# Mutating a minibinder against a SnoaL-like protein

The target is a SnoaL-like domain-containing protein from Bacteroidota.

Target sequence: MTPKNLLKALVLAVLTVNSSVAFSNNSHTPENLIKRDSTMKIQHYTEVVDNYIRFLNEKNLEGILSLFADNGSVEDPVGSKIISGKAGLREFYSGAVNIDLKLKRTGPVRVAGMEAAFPFQLLMEVNSIPTITDIIDVFRFDEEGKIVQMRAFWGPVNQRQATE

Starting binder: MDEELFEELYKIALKAVEEFLEKNPDSPASRFKYTMMGFPLIWLLDQGNYEEIEKLIDNSSPKEKEFFDALMEAIEEKVKKR

In silico complex, binder last:
């Protein structure tokens, strides 16, 4: 028996076993429980992202802060001083909600492990200059589903004057 | 401007924000705001768009003008050393 034929036989055996599992399906298998748990985490992290954007657009400071763990941190942009803790986060986001800004998510939320990354545009006027900033935020979550670390990826190369 | 200078000015803008906040501790809302203000100055300089730089500064409050003065001075020092 050649090694190539042995590999083909093994692949066929694996495929047959998988078909048998699918045929005997029931809702109580560990596979169903694992799939549901992952789906609930993805749904929650996506909801946090959507609420973060909505609360910033609504100027809802307490809503924004409620998404963070008590010891949560922000690095915005990446390379700036890391701000940690409730008082620091309140000071930081108080600044953001006092600006007439609009956030618009520009693509799907990507989830891996306990982290979510999402692209968005920030639209605002900087001293009467309409400005677009293309940003990617990454949230890391704790086991309670709170943001424990936020990093925002943007710099001057991601900004442009909005035309029209 | 070349990529090396552009990257250096990015770091200078971040440092200028932190230095300004240290000197102005009762500015409760300001890191995000001043970071958002500093970077447009850099890309307008890169474009050579001095008319828009003047507009940016002229539309600023007195406190915001203090920030731009500090940032412009830091940029001038860096450019002079090259």
């Amino acid at each position: 028996m050649t090694p190539k034929n042995l590999l083909k036989a093994l692949v066929l055996a694996v495929l047959t076993v998988n078909s048998s599992v699918a045929f005997s399906n029931n809702s109580h298998t560990p596979e169903n429980l694992i799939k549901r748990d992952s789906t609930m985490k993805i749904q929650h992290y996506t909801e946090v992202v959507d609420n973060y954007i909505r609360f910033l657009n609504e100027k809802n400071l307490e809503g924004i802060l409620s998404l963070f763990a008590d010891n949560g941190s922000v690095e915005d942009p990446v390379g700036s001083k890391i701000i940690s803790g409730k008082a620091g986060l309140r000071e930081f986001y108080s600044g953001a909600v006092n600006i007439d800004l609009k956030l618009k998510r520009t693509g799907p939320v990507r989830v891996a492990g306990m982290e979510a990354a999402f692209p968005f545009q920030l639209l605002m006027e900087v001293n009467s200059i309409p400005t677009i900033t293309d940003i990617i935020d990454v949230f890391r979550f704790d086991e309670e589903g709170k943001i424990v670390q936020m990093r925002a990826f943007w710099g001057p190369v991601n900004q442009r004057q909005a035309t029209e | 401007m070349d990529e090396e200078l552009f990257e250096e000015l990015y770091k200078i803008a971040l440092k200028a924000v932190e230095e300004f906040l240290e000197k102005n501790p009762d500015s409760p809302a300001s890191r995000f705001k001043y970071t958002m203000m500093g970077f447009p100055l850099i890309w307008l300089l890169d474009q050579g768009n001095y008319e828009e730089i003047e507009k940016l500064i002229d539309n600023s409050s007195p406190k915001e003008k203090e920030f731009f003065d500090a940032l412009m001075e830091a940029i001038e020092e860096k450019v002079k050393k090259r």

Every structure and outcome here is computed, and none comes from an experiment.

## The contacts near target G95, P156 and I129

What does A29Y do in the binder loop beside target G95? The candidate scores level with the starting design, which remains the running best. Tyrosine rests on G95 just as alanine does, so the large ring finds no new partner, while binder F32 loses contact with target L101.

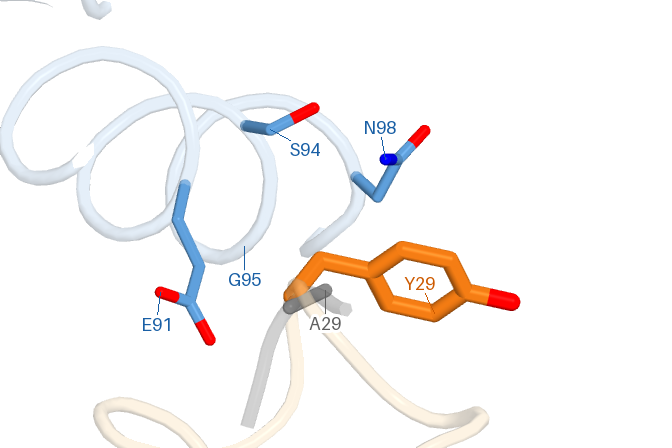
A29Y near target E91, S94, G95 and N98, with the old side chain gray, the new one orange and target residues blue. The close-ups each come from a single predicted structure, whose polar contacts are dashed; the text goes by what most predictions agree on, which may be fewer bonds.

How does I42V, in the binder's second helix, compare? Computed binding is essentially unchanged, and isoleucine stays. I42 lies against target P156, which the shorter valine only grazes, suggesting that this contact contributes little.

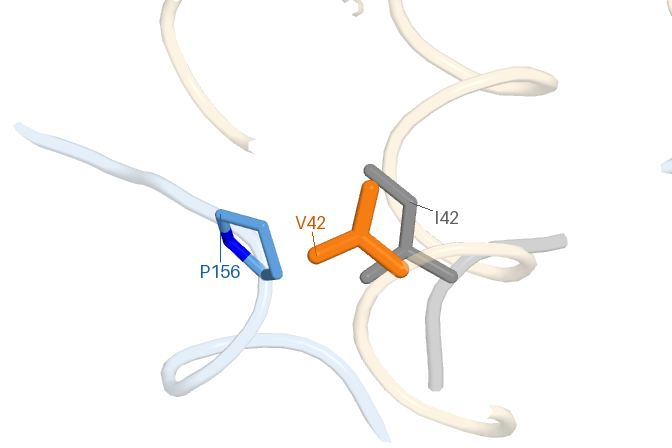
I42V beside target P156.

What follows from E52G in the third helix? The candidate comes out ahead in the prediction and becomes the running best. Glutamate only skims target I129 and Q161, glycine stays at the fringe of I129, and binder F32 lets go of target L101. The contacts do not explain the gain, though a long acidic side chain with no partner may be a burden here.

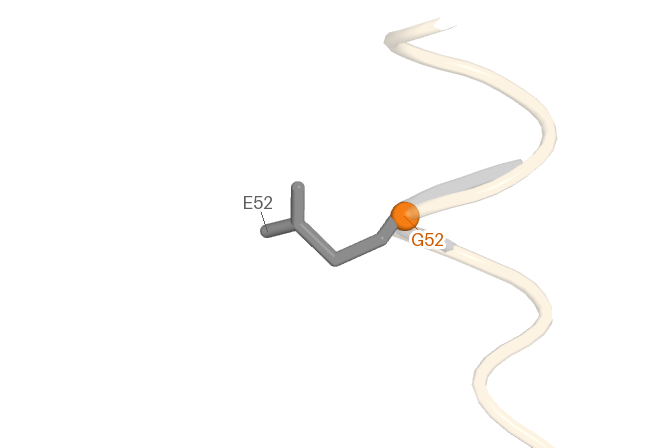
E52G, with the old binder laid onto the new pose and no target residue close enough to draw.

## The first helix and the target's loops

How does L14M/E18Y fare in the first helix? It scores below the running best and is dropped. Binder L14 normally covers target P77, G79 and S80, while E18 rests against the oppositely charged K81. The candidate cannot be placed reliably on the target, so its contacts are unknown. Losing leucine's fit or the favorable charge could matter, but neither mutation is tested alone.

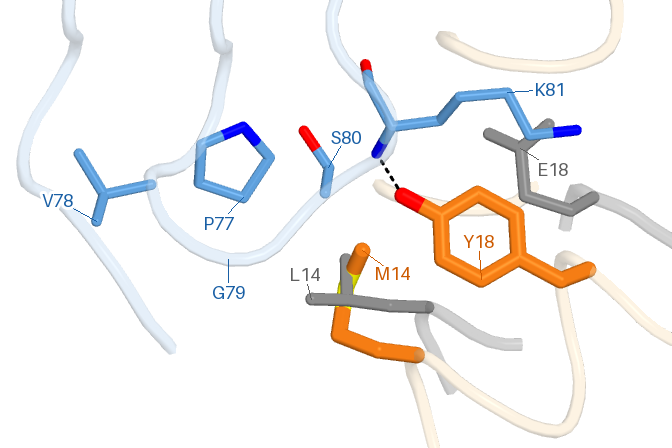
L14M/E18Y beside the target stretch from P77 to K81.

What about Y10Q, on the same helix? Computed binding goes up by a large margin, and the mutation is kept. Tyrosine hydrogen-bonds to the backbone of target V78 and lies against G155 and P156, whereas glutamine retains only the P156 contact. Losing contacts does not account for such a gain. Perhaps the rigid ring hinders the binder from settling against these loops, a cost that its hydrogen bond does not repay.

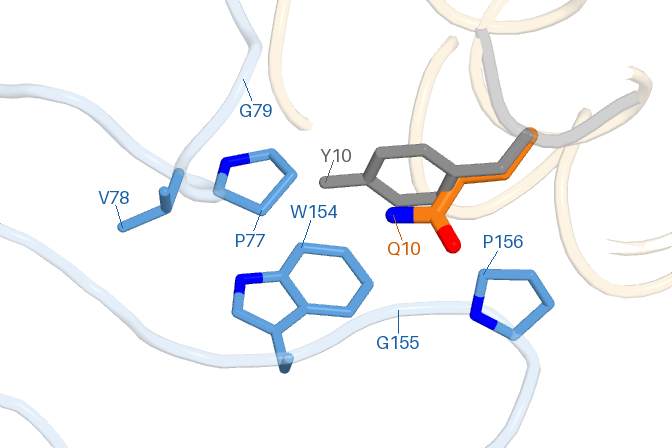
Y10Q near target V78, W154, G155 and P156.

## Around target V126 to S128

What is the effect of E64V in the fourth helix? The candidate falls behind in the prediction, so glutamate stays. Both side chains lie just at the edge of target N127, but with valine, binder P40 also loses its contact with target V126. The cause is uncertain; a greasy residue may be poorly suited to this polar margin.

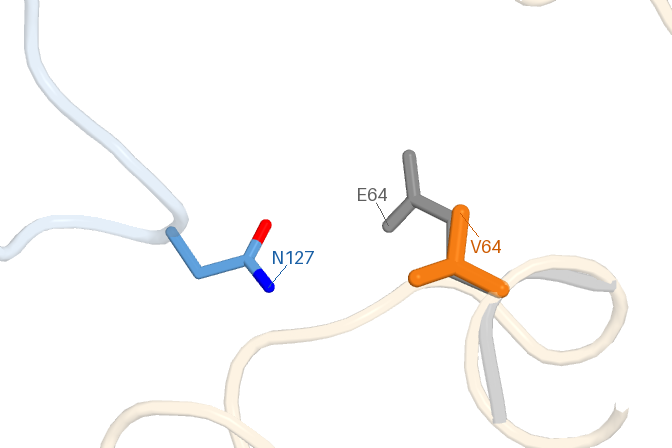
E64V near target N127, with the old binder laid onto the new pose.

Where does P28E/P40V land? It scores above the running best, and both mutations carry forward. Binder position 28, in a loop, has no lasting target contact before or after, and position 40, in the second helix, meets target V126 with either side chain. Elsewhere, binder N59 gains contact with target S128 and E64 hydrogen-bonds to N127, while binder W43 loses its contact with P156 and its hydrogen bond to Q159, and the L56 backbone loses its bond to N127. Valine restores a backbone NH that proline lacks and may steady the helix, but the credit cannot be divided between the mutations.

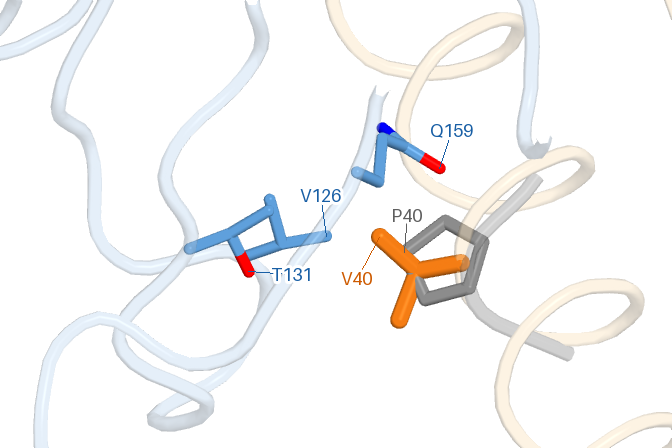
P40V near target V126, T131 and Q159.

What does N59S change in the third helix? Computed binding holds steady, and the mutation is not kept. Asparagine rests against target N127 and S128; serine keeps the N127 contact and hydrogen-bonds to S128. Binder M37 also reaches N127 as L56 leaves it, so the contacts rearrange without evident benefit.

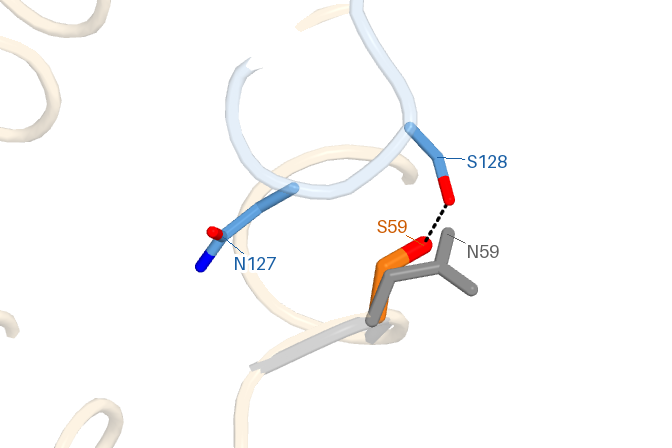
N59S beside target N127 and S128.

How does M37Q/F68L, spanning the second and fourth helices, perform? It ties with the running best and is set aside. Glutamine preserves methionine's contact with target V126 and adds a hydrogen bond to N127, which position 68 hardly reaches in either form. The binder L56 backbone also bonds to N127, but E64 stops doing so, and the L56 contact with V126 and N59 contact with S128 disappear. Target N127 seems simply to exchange partners.

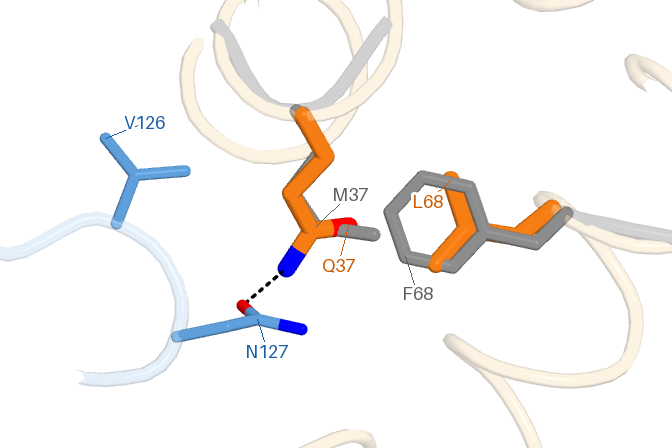
M37Q/F68L near target V126 and N127.

## The second helix and its neighbors

What happens with W43R in the second helix? The prediction is about even, so tryptophan stays. Its ring spreads over target Q159, R160 and Q161. Arginine instead touches P156 and Q161 and hydrogen-bonds to the Q159 backbone, while binder V40 gains contact with Q161. This largely polar strand appears to accept either arrangement.

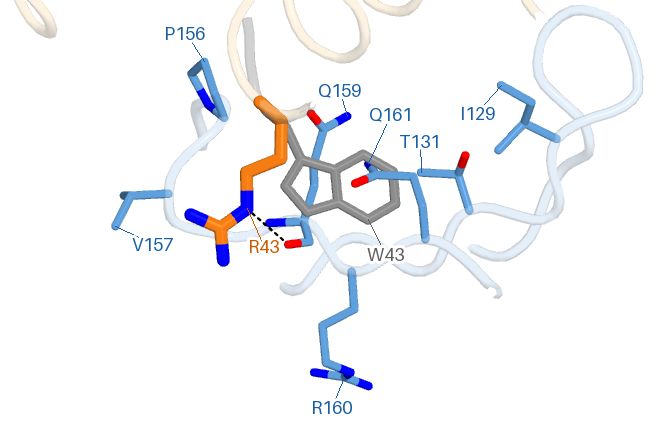
W43R near target P156, Q159, R160 and Q161.

How does F32L, earlier in that helix, turn out? Computed binding barely moves, and phenylalanine is retained. F32 sits among target D76, F92, L122 and W154; leucine keeps W154 and shifts toward A96 and I99. Binder M36 picks up L122, and K33 hydrogen-bonds to N127. The mostly hydrophobic pocket seems to accommodate more than one nonpolar shape.

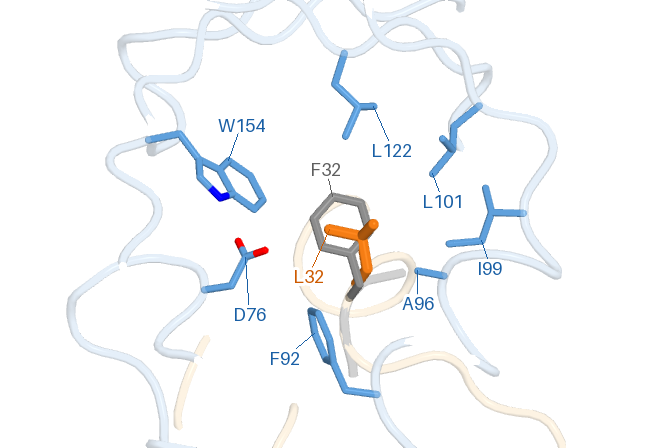
F32L near target D76, F92, A96, I99, L122 and W154.

And W43I? The candidate scores alongside the running best and is not adopted. Isoleucine contacts target P156 and Q159, giving up tryptophan's reach to R160 and Q161. Small shifts follow elsewhere, including binder I42 leaving P156 and L14 leaving S80. Together with the arginine result, this suggests that position 43 does not need an aromatic ring.

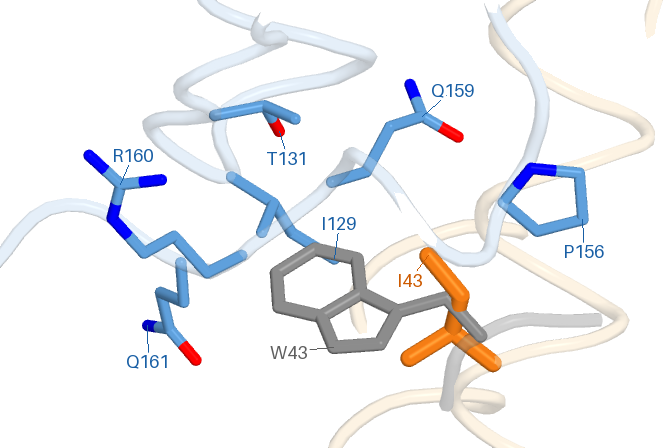
W43I near target P156, Q159, R160 and Q161.

What does F32H/N59Q bring? Computed binding goes down, and both mutations are discarded. Histidine loses phenylalanine's contacts with target F92, L122 and W154 and only brushes D76 and I99. Glutamine at 59 keeps N127 and S128 and adds a hydrogen bond to S128, and binder S30 and L56 make new hydrogen bonds too. Since leucine is tolerated at 32, a polar ring withdrawing from the pocket is the likelier cause, although neither mutation is isolated.

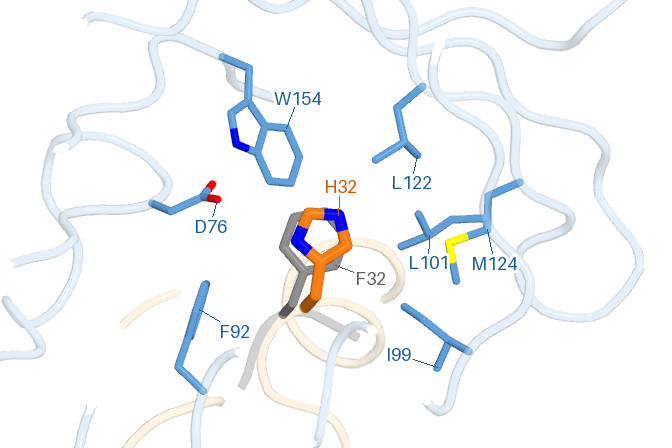
F32H near target D76, F92, I99, L122 and W154.

## The binder's loop and third helix

How does D26Q/N59S compare? It comes out ahead in the prediction and becomes the running best. Serine again touches target N127 and hydrogen-bonds to S128, while loop position 26 makes no consistent contact with either side chain. Binder E28 now meets target E91 and R31 meets K81, both like-charge pairs, as S30 leaves G95 and L56 leaves N127. N59S alone makes no clear difference on the same background, which points to D26Q or the combination. Removing a negative charge may alter how the loop sits, but no direct contact explains the gain.

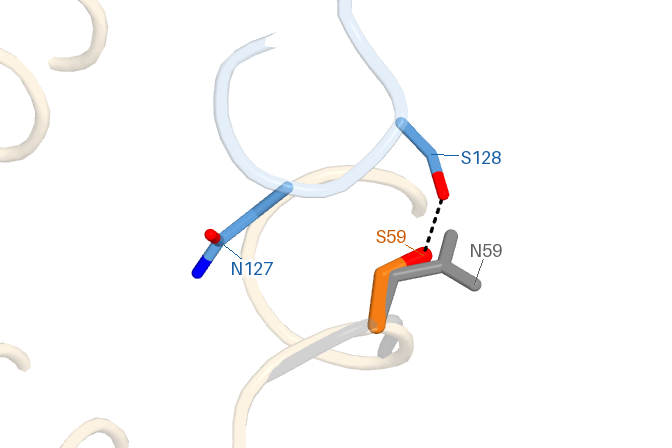
N59S beside target N127 and S128.

What comes of G52A in the third helix? The two designs score about equally, and glycine stays. Alanine likewise only skims target I129, and binder V40 loses its contact there. The earlier gain at 52 therefore probably reflects the removal of glutamate more than any need for glycine.

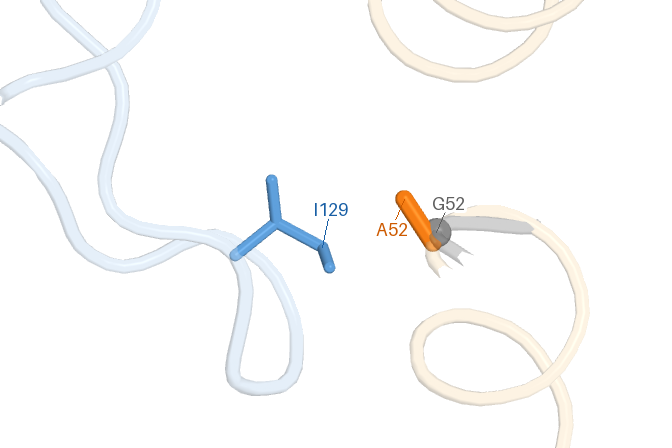
G52A near target I129, with the old binder laid onto the new pose.

## The surface at target M124 and W154

What results from E28Y/M36F? The candidate comes out behind in the prediction and is not kept. Tyrosine in the loop still touches target E91 and removes the like-charge pairing. In the second helix, phenylalanine extends methionine's contacts with M124, V126 and W154 to L122 and T131. Binder M37 and L56 gain contacts, but V40 loses V126, K33 loses its hydrogen bond to N127, and R31 leaves K81. A rigid ring at 36 may displace its neighbors, though E28Y could also be responsible.

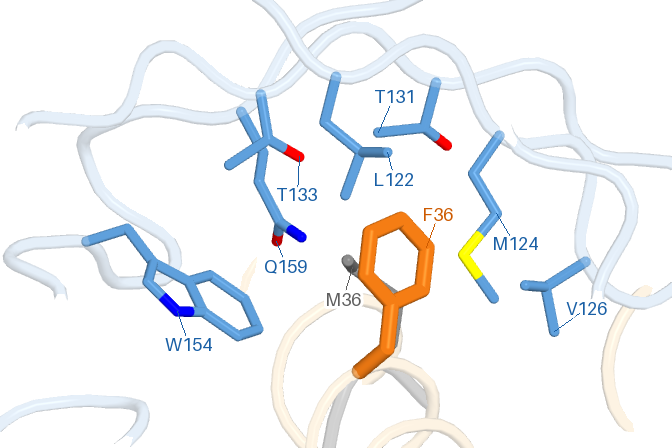
M36F near target L122, M124, V126, T131 and W154.

How does M36Q fare? Computed binding stays roughly where it is, so methionine remains. Glutamine keeps the contacts with target M124, V126 and W154 and adds a hydrogen bond to Q159. Binder M37 also reaches V126 and N127, and W43 reaches P156. A flexible chain of similar length appears sufficient here, even with a polar tip.

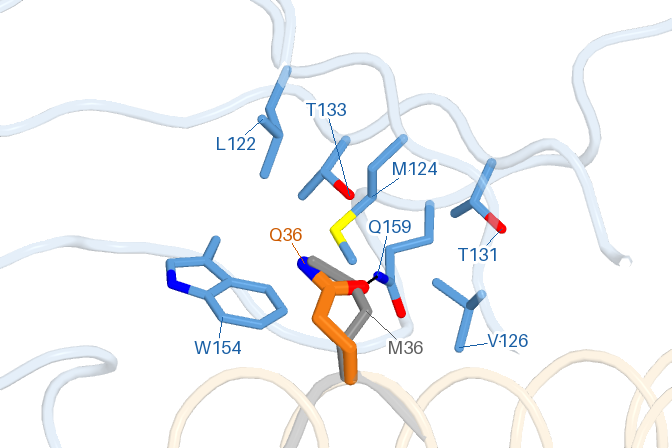
M36Q near target M124, V126, W154 and Q159, with the old binder laid onto the new pose.

## What the target wants from a binder

The best design carries Y10Q/D26Q/P28E/P40V/E52G/N59S. It scores far above the start, and its interface is predicted with confidence.

Final binder: MDEELFEELQKIALKAVEEFLEKNPQSEASRFKYTMMGFVLIWLLDQGNYEGIEKLIDSSSPKEKEFFDALMEAIEEKVKKR

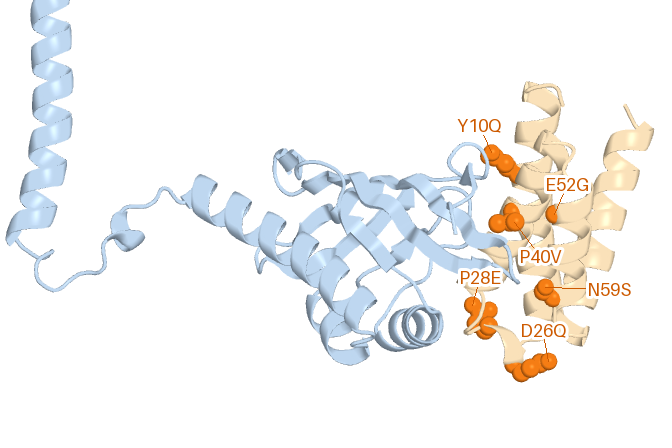
The final complex, with the target pale blue, the binder pale orange and side chains that differ from the start as orange spheres.

The predictions favor a largely nonpolar second helix against the target surface around W154. Binder F32, T35, M36 and F39 all meet that tryptophan, while V40 and L56 cover target V126 and I129. Position 32 appears to need a hydrophobic side chain, either phenylalanine or leucine, and position 36 suits a flexible one, methionine or glutamine. Position 43 accepts aromatic, aliphatic or basic residues.

On the first helix, the predictions strongly prefer glutamine to tyrosine at 10, beside target P156, and support keeping L14 on P77, G79 and S80 and E18 by K81. At target N127 and S128 they favor a polar rim, supplied by binder K33, S59, S60 and E64, although an extra hydrogen bond there is no guarantee of a gain. Position 52 does best small, and neutral glutamine at 26 helps in the company of S59.

The changes to avoid, by these predictions, are valine at 64, a return to tyrosine at 10 or glutamate at 52, and the pairs L14M/E18Y, F32H/N59Q and E28Y/M36F, whose individual effects remain unresolved.